Design review of a minibinder against an Rrf2 family regulator

The binder covers a mostly helical surface on the Rrf2 family transcriptional regulator from Erysipelothrix sp. One target helix presents a proline, a leucine and a tyrosine, followed by a polar stretch rich in glutamine. Nearby lie a glutamine from another helix and a small glycine-rich loop.

The target sequence is: MKLSSKTRYGLACCLYLATTHEKVAVQQLSKDLELSPLYLQQVMSALKNGQIVNSTKGSSGGYELAREASEITLYDCLFTLEPSLFDTTESATNNPDYQYILDKHVFTPLKTNLEESTKSLTLAQLSTKLKEHQSEALMFYI

The starting design, a 70-residue minibinder, is: HHLSRAEKRVAIRQEFREEIKEQRKGARAEAEEAGTGQTPEELEAEFQEIVEDFIDSYADVQEAEEAAAQ

A model of the two together, with the target as the first chain:
Amino acid sequence: MKLSSKTRYGLACCLYLATTHEKVAVQQLSKDLELSPLYLQQVMSALKNGQIVNSTKGSSGGYELAREASEITLYDCLFTLEPSLFDTTESATNNPDYQYILDKHVFTPLKTNLEESTKSLTLAQLSTKLKEHQSEALMFYI
Amino acid sequence: HHLSRAEKRVAIRQEFREEIKEQRKGARAEAEEAGTGQTPEELEAEFQEIVEDFIDSYADVQEAEEAAAQ
């Protein structure tokens, strides 16, 4: 599986926002994620258009999740960032019997499995996994 | 001492001029590959809006930093 740069960095932004619980300016995201601030502006625009994030203008403005992290799934993020991942039109042959068998037993199950696995994981769960990972690192520091 | 808002916007646009050029090209290529059906005019308008929002956000941060330094 090959995800675009927009998708990879967009997922990092989503995890960041789910963890910080605050509005974050693109400049702070750029500093913490070590990415171009203009590129992050494009990523945040995509996330805003997909209703994953909201923006606020002004000196105390920035970006935040549009709803609770527990209500935003990996599927929601991926559908916004890489919609072609869920585009299921797979033409393999003009022979309708062969196409039917491939659709039923190959293409539809692959799409269903991807949708199920990505819908089972929320940004809140990812944030919890990050915090647990960070706590394990601290536990070994003496 | 401090630049006006208009002067800040000019300076920020100049600072990021090469990156704006490269990312305009990248955004156009990405939209064509994805097959969005957008016209060149729609893509340019969308990208210009992103750039203007970026410049405004950057100027907001500079003004906040100047206010905190006083």

All structures and binding outcomes described here come from computation, and none has been measured.

At the start, the binder's first helix lays Phe16, Glu19, Ile20 and Gln23 along target residues Ser36 to Gln42, while its Glu30 forms a salt bridge with target Lys6. On the second helix, Phe47, Ile50 and Phe54 cover the target from Pro37 to Ser45. Farther along, binder Ser57, Tyr58 and Val61 gather around target Gln27, and binder Asp60 meets the target loop at Gly58.

As far as binding the target goes, F54Y is predicted to be detrimental. Binder Phe54 rests against target Pro37, Leu38 and Gln41, and tyrosine keeps these contacts while also reaching Val26. On the first helix, however, Phe16 leaves target Pro37, and Gln23 loses its hydrogen bonds to target Ser36 and the Tyr39 backbone. Making room for the hydroxyl may shift how the binder sits.

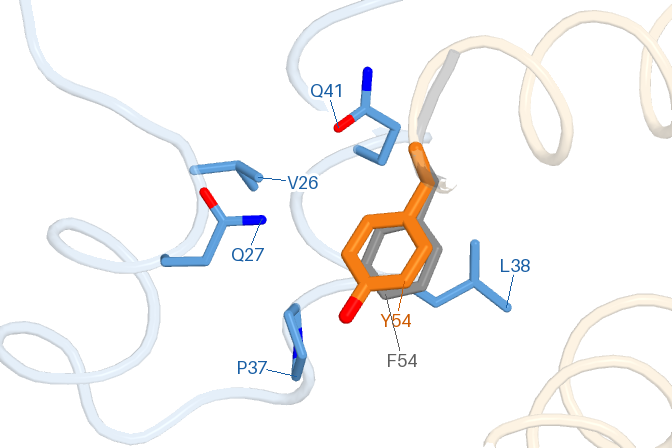
F54Y is shown with the old side chain in gray, the new one in orange, and target Val26, Gln27, Pro37, Leu38 and Gln41 in blue. Throughout, dashed lines are the polar contacts of just the one model drawn; the text counts only contacts that most of the models share.

In summary, S57H is a predicted setback. Histidine preserves the serine's hydrogen bond to target Gln27 and adds packing there, but binder Val61 loses Gln27 and binder Phe16 loses target Pro37. The ring may crowd a site that serine already fits.

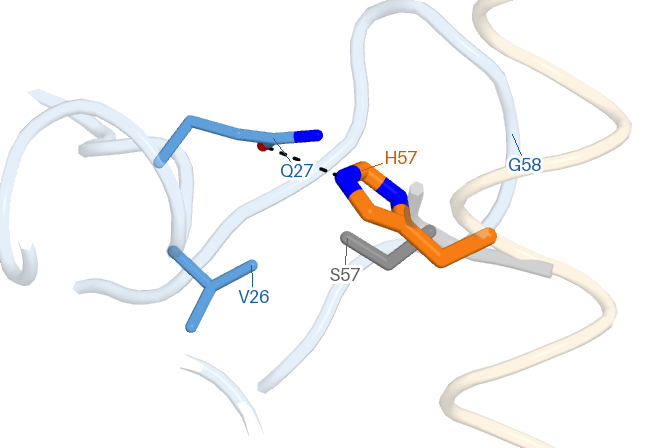
S57H is shown with target Val26, Gln27 and Gly58.

Against the working design, still the starting sequence, F16Y likely ties on predicted binding. The phenylalanine lies against target Pro37, whereas tyrosine finds no lasting partner, and binder Gln23 loses its bond to the target Tyr39 backbone. These contacts appear to count for little. The mutation is not kept.

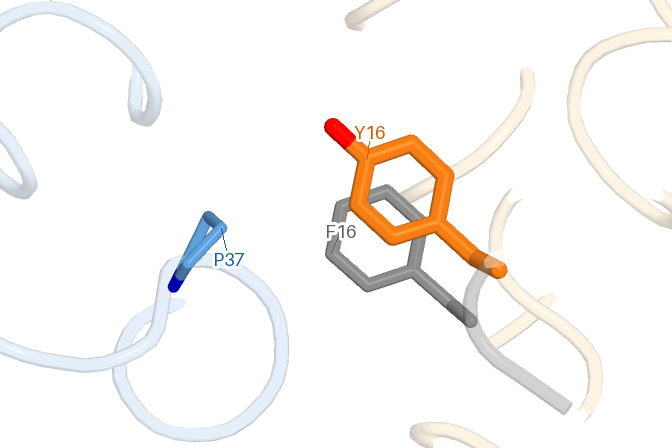
F16Y is shown with target Pro37.

Were the binder to take on A27F, the expected result would be an improvement in binding. Alanine and phenylalanine alike only graze target Gln42 from this first-helix position. Meanwhile binder Phe16 comes off target Pro37, and binder Gln23 gives up its bonds to target Ser36 and the Tyr39 backbone. The contacts do not explain the gain, though they suggest that the same losses were not by themselves what hurt F54Y. A27F enters the working design.

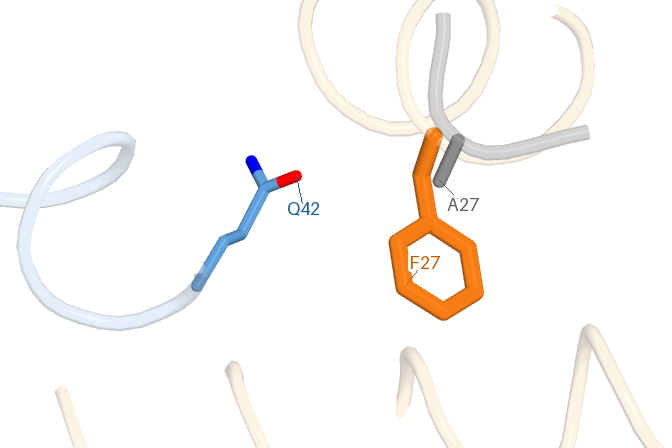
A27F is shown with target Gln42.

For binding to the target, F47K is predicted to be severely detrimental. Binder Phe47 by now makes only light contact with target Gln42, yet with lysine there the binder cannot be placed reliably, so there are no new contacts to compare. The ring may support packing between the binder's helices, a job poorly suited to a charged side chain.

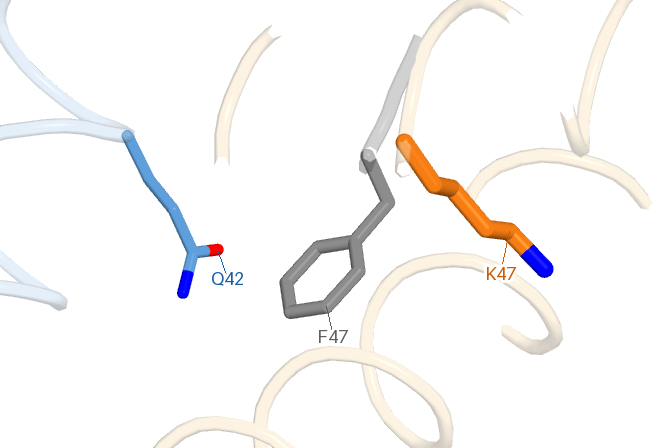
F47K is shown with target Gln42.

The computed verdict on A64S is a neutral change. Near the end of the second helix, either side chain just brushes target Ser59, and the added hydroxyl seems to find nothing useful to do. The working design keeps alanine.

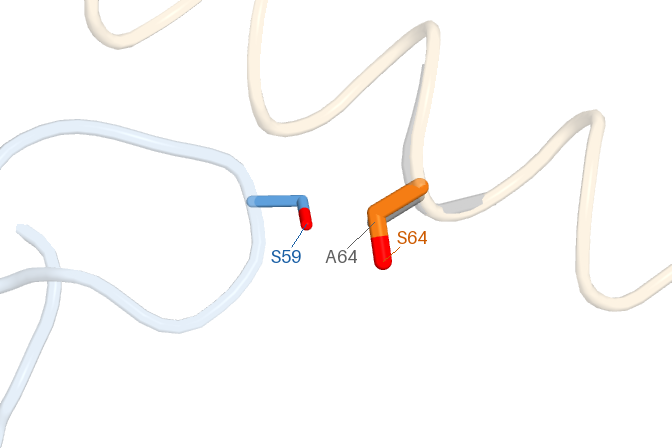
A64S is shown with target Ser59.

Compared with the working design, D60N likely loses on modelled binding. Asparagine retains the hydrogen bond to the backbone of target Gly58 but not the aspartate's packing against it, and binder Tyr58 slips off target Gln27. A restored bond from binder Gln23 to target Ser36 and new packing of binder Asp53 on target Gln41 do not compensate. Since the two side chains are similar in size, the negative charge may be what matters, perhaps because target Lys57 is nearby.

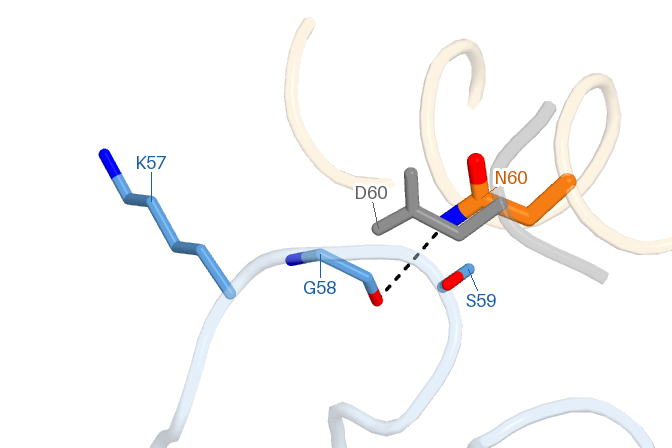
D60N is shown with target Lys57, Gly58 and Ser59.

If the binder took on A64G, its predicted binding would improve. Glycine, like alanine, stays at the fringe of target Ser59, and binder Val61 loses its contact with target Gln27. No new interaction accounts for the gain, although a more flexible helix end might settle more easily beside the loop. A64G is carried forward with A27F.

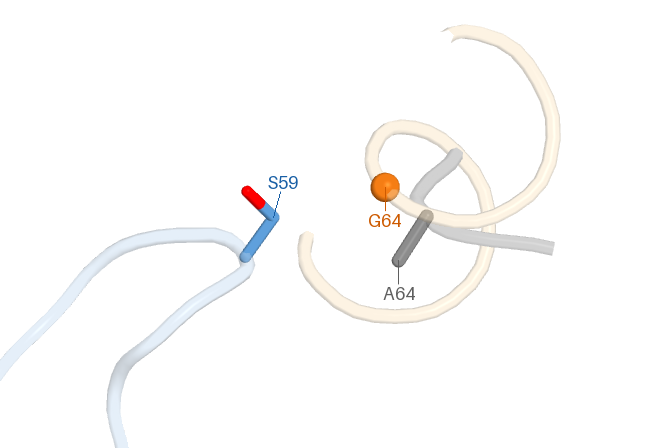
A64G is shown with target Ser59.

Where binding is concerned, F54S is computed to be strongly detrimental. Serine still meets target Gln41 but gives up the ring's contacts with Pro37 and Leu38. Binder Tyr58 picks up target Pro37 and binder Val61 returns to target Gln27, without rescuing the design. The likely cost is leaving a hydrophobic patch poorly covered.

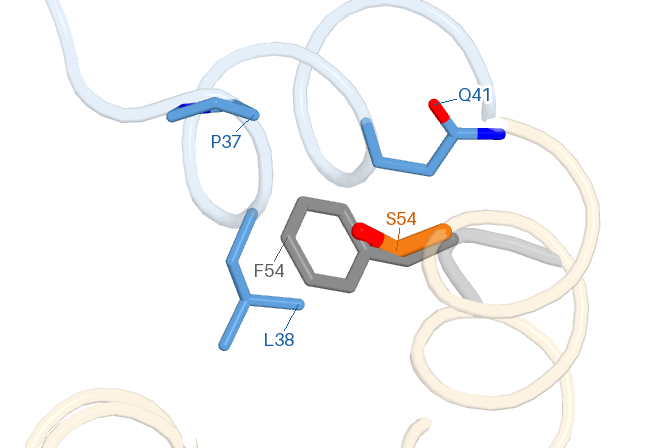
F54S is shown with target Pro37, Leu38 and Gln41.

Q23G amounts to a predicted improvement. Binder Gln23 lies against target Leu38 and Tyr39 and hydrogen-bonds to Gln42, whereas glycine only skims Leu38 and Gln42. Binder Glu19 and Ile20 also release target Leu38, and Glu19 loses its bond to target Ser36. These losses offer no direct explanation, but removing a long polar side chain might let the helix sit more comfortably. Q23G joins A27F and A64G in the working design.

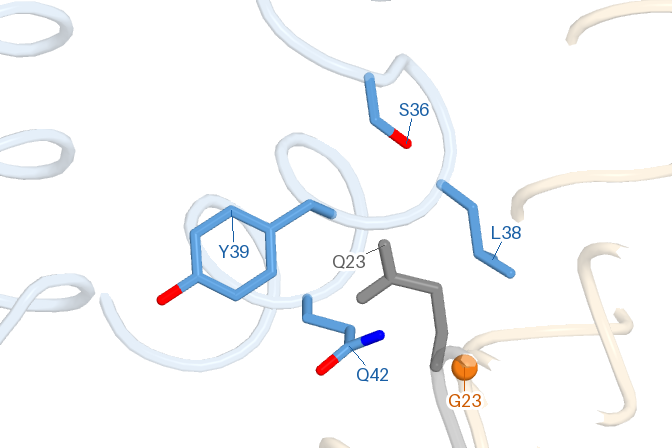
Q23G is shown with target Ser36, Leu38, Tyr39 and Gln42.

Against this working design, D60K likely loses heavily on predicted binding. Lysine still rests on target Gly58 but lacks the aspartate's backbone hydrogen bond, and binder Glu30 loses the packing it has by now acquired on target Tyr39. Binder Asp53 and Val61 gain contacts with target Gln41 and Gln27, respectively. The missing bond and a positive charge near target Lys57 plausibly outweigh those gains.

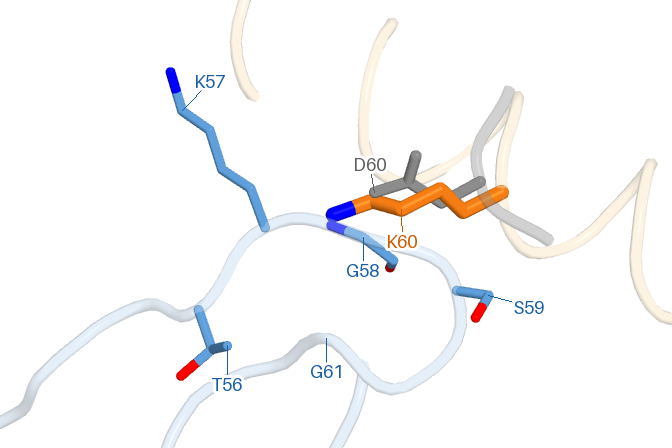
D60K is shown with target Thr56, Lys57, Gly58, Ser59 and Gly61.

Were the binder to adopt Y58Q, a large loss of binding would be expected. The tyrosine packs against target Gln27, while glutamine makes only glancing contact with Gln27 and Pro37. Binder Ser57 also loses its hydrogen bond to Gln27 and binder Glu30 its packing on target Tyr39, although binder Asp53 gains target Gln41. The broad, rigid ring probably helps hold Gln27 in place for the neighboring serine.

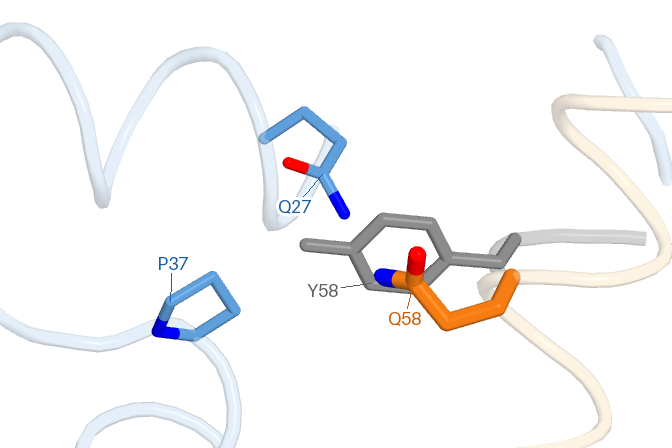
Y58Q is shown with target Gln27 and Pro37.

As for binding the target, D56W is modelled as highly detrimental. Asp56, on the binder's second helix, has no persistent target partner. Tryptophan scarcely reaches target Lys57, and binder Ile20 regains target Leu38. Neither change explains so large a loss, which could reflect either the removal of negative charge near Lys57 or the added bulk.

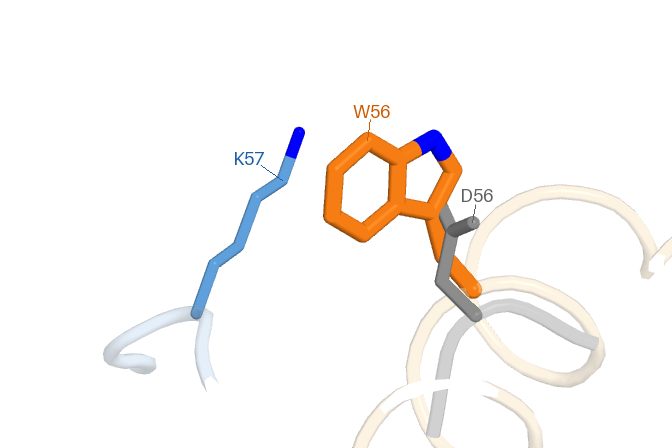
D56W is shown with target Lys57.

The summary for D60N, now made alongside Q23G, A27F and A64G, is a major predicted setback. Asparagine again keeps the backbone bond to target Gly58 and loses the packing there. Added contacts from binder Asp53 to target Gln41 and from binder Val61 to target Gln27 do not make up for it. In both backgrounds, the hydrogen bond alone appears insufficient.

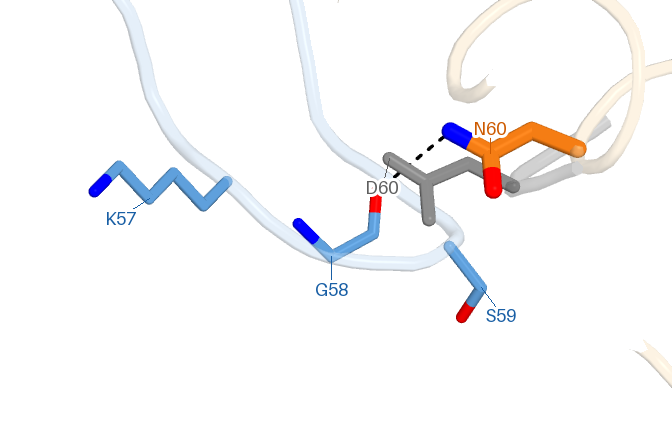
D60N is shown beside target loop residues Lys57, Gly58 and Ser59.

Set against the working design, E30L likely loses by a wide margin on computed binding. Binder Glu30, originally paired with target Lys6, now hydrogen-bonds to target Tyr39 and lies against it. Leucine cannot form that bond and hardly reaches the tyrosine, which suggests that this site needs a long side chain with a polar tip.

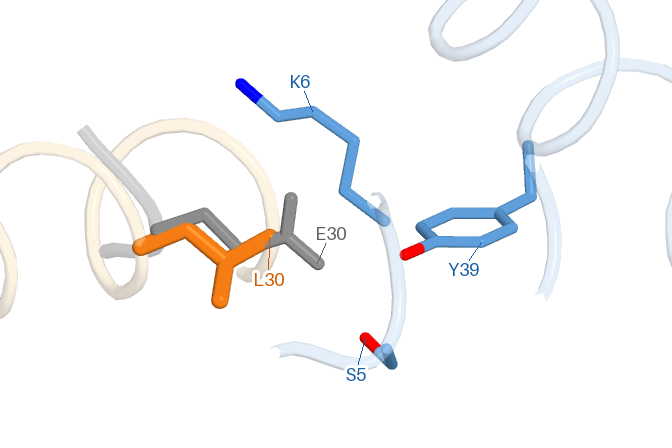
E30L is shown with target Ser5, Lys6 and Tyr39.

If the binder were to carry R17E, predicted binding would be essentially unchanged. Neither arginine nor glutamate holds a stable target contact from this first-helix position, which probably explains why reversing the charge is tolerated. Arg17 stays.

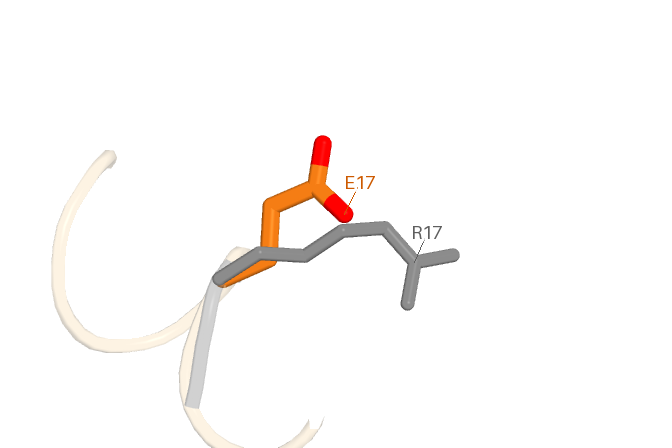
R17E is shown with no target residue close enough to be drawn.

The best design overall combines Q23G, A27F and A64G. It is predicted to bind far better than the starting design, and its interface is modelled with confidence.

Its sequence is: HHLSRAEKRVAIRQEFREEIKEGRKGFRAEAEEAGTGQTPEELEAEFQEIVEDFIDSYADVQEGEEAAAQ

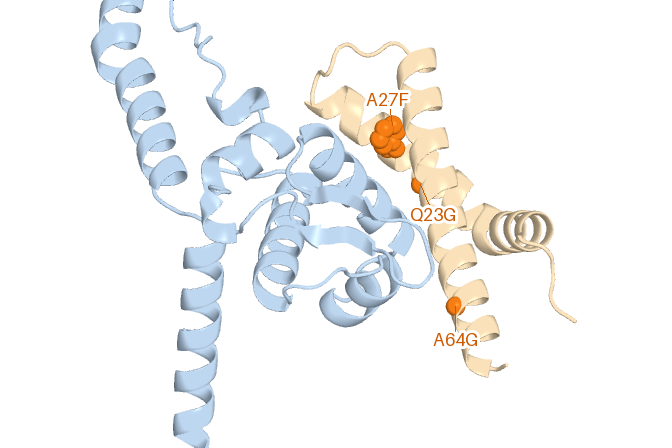
The whole final complex is shown with the target in pale blue, the binder in pale orange, and the mutations Q23G, A27F and A64G as orange spheres.

The predictions favor a binder whose second helix carries most of the interface. Position 54 wants a plain hydrophobic ring over target Pro37, Leu38 and Gln41, with phenylalanine preferred to both tyrosine and serine. Target Gln27 is best served by a small hydrogen-bonding residue at binder position 57 and an aromatic ring at 58. At binder position 60, aspartate supplies both a backbone hydrogen bond and packing at target Gly58, while asparagine and lysine each supply only part of that. Binder Ile50 covers target Gln41, Gln42 and Ser45, though no mutation tests it.

On the first helix, the predictions favor glutamate at 30 against target Tyr39 and phenylalanine at 27, which packs against target Gln42 in the final design. They also favor glycine at binder positions 23 and 64, for reasons the contacts leave open, so a longer list of contacts is a poor guide to predicted binding here. The changes to avoid are replacing the binder's acidic residues at 30, 56 and 60 with the neutral or positive side chains tried, and trading its rings at 47, 54 and 58 for polar or charged groups. Phe47 and Asp56 deserve that care even though they make little direct contact with the target.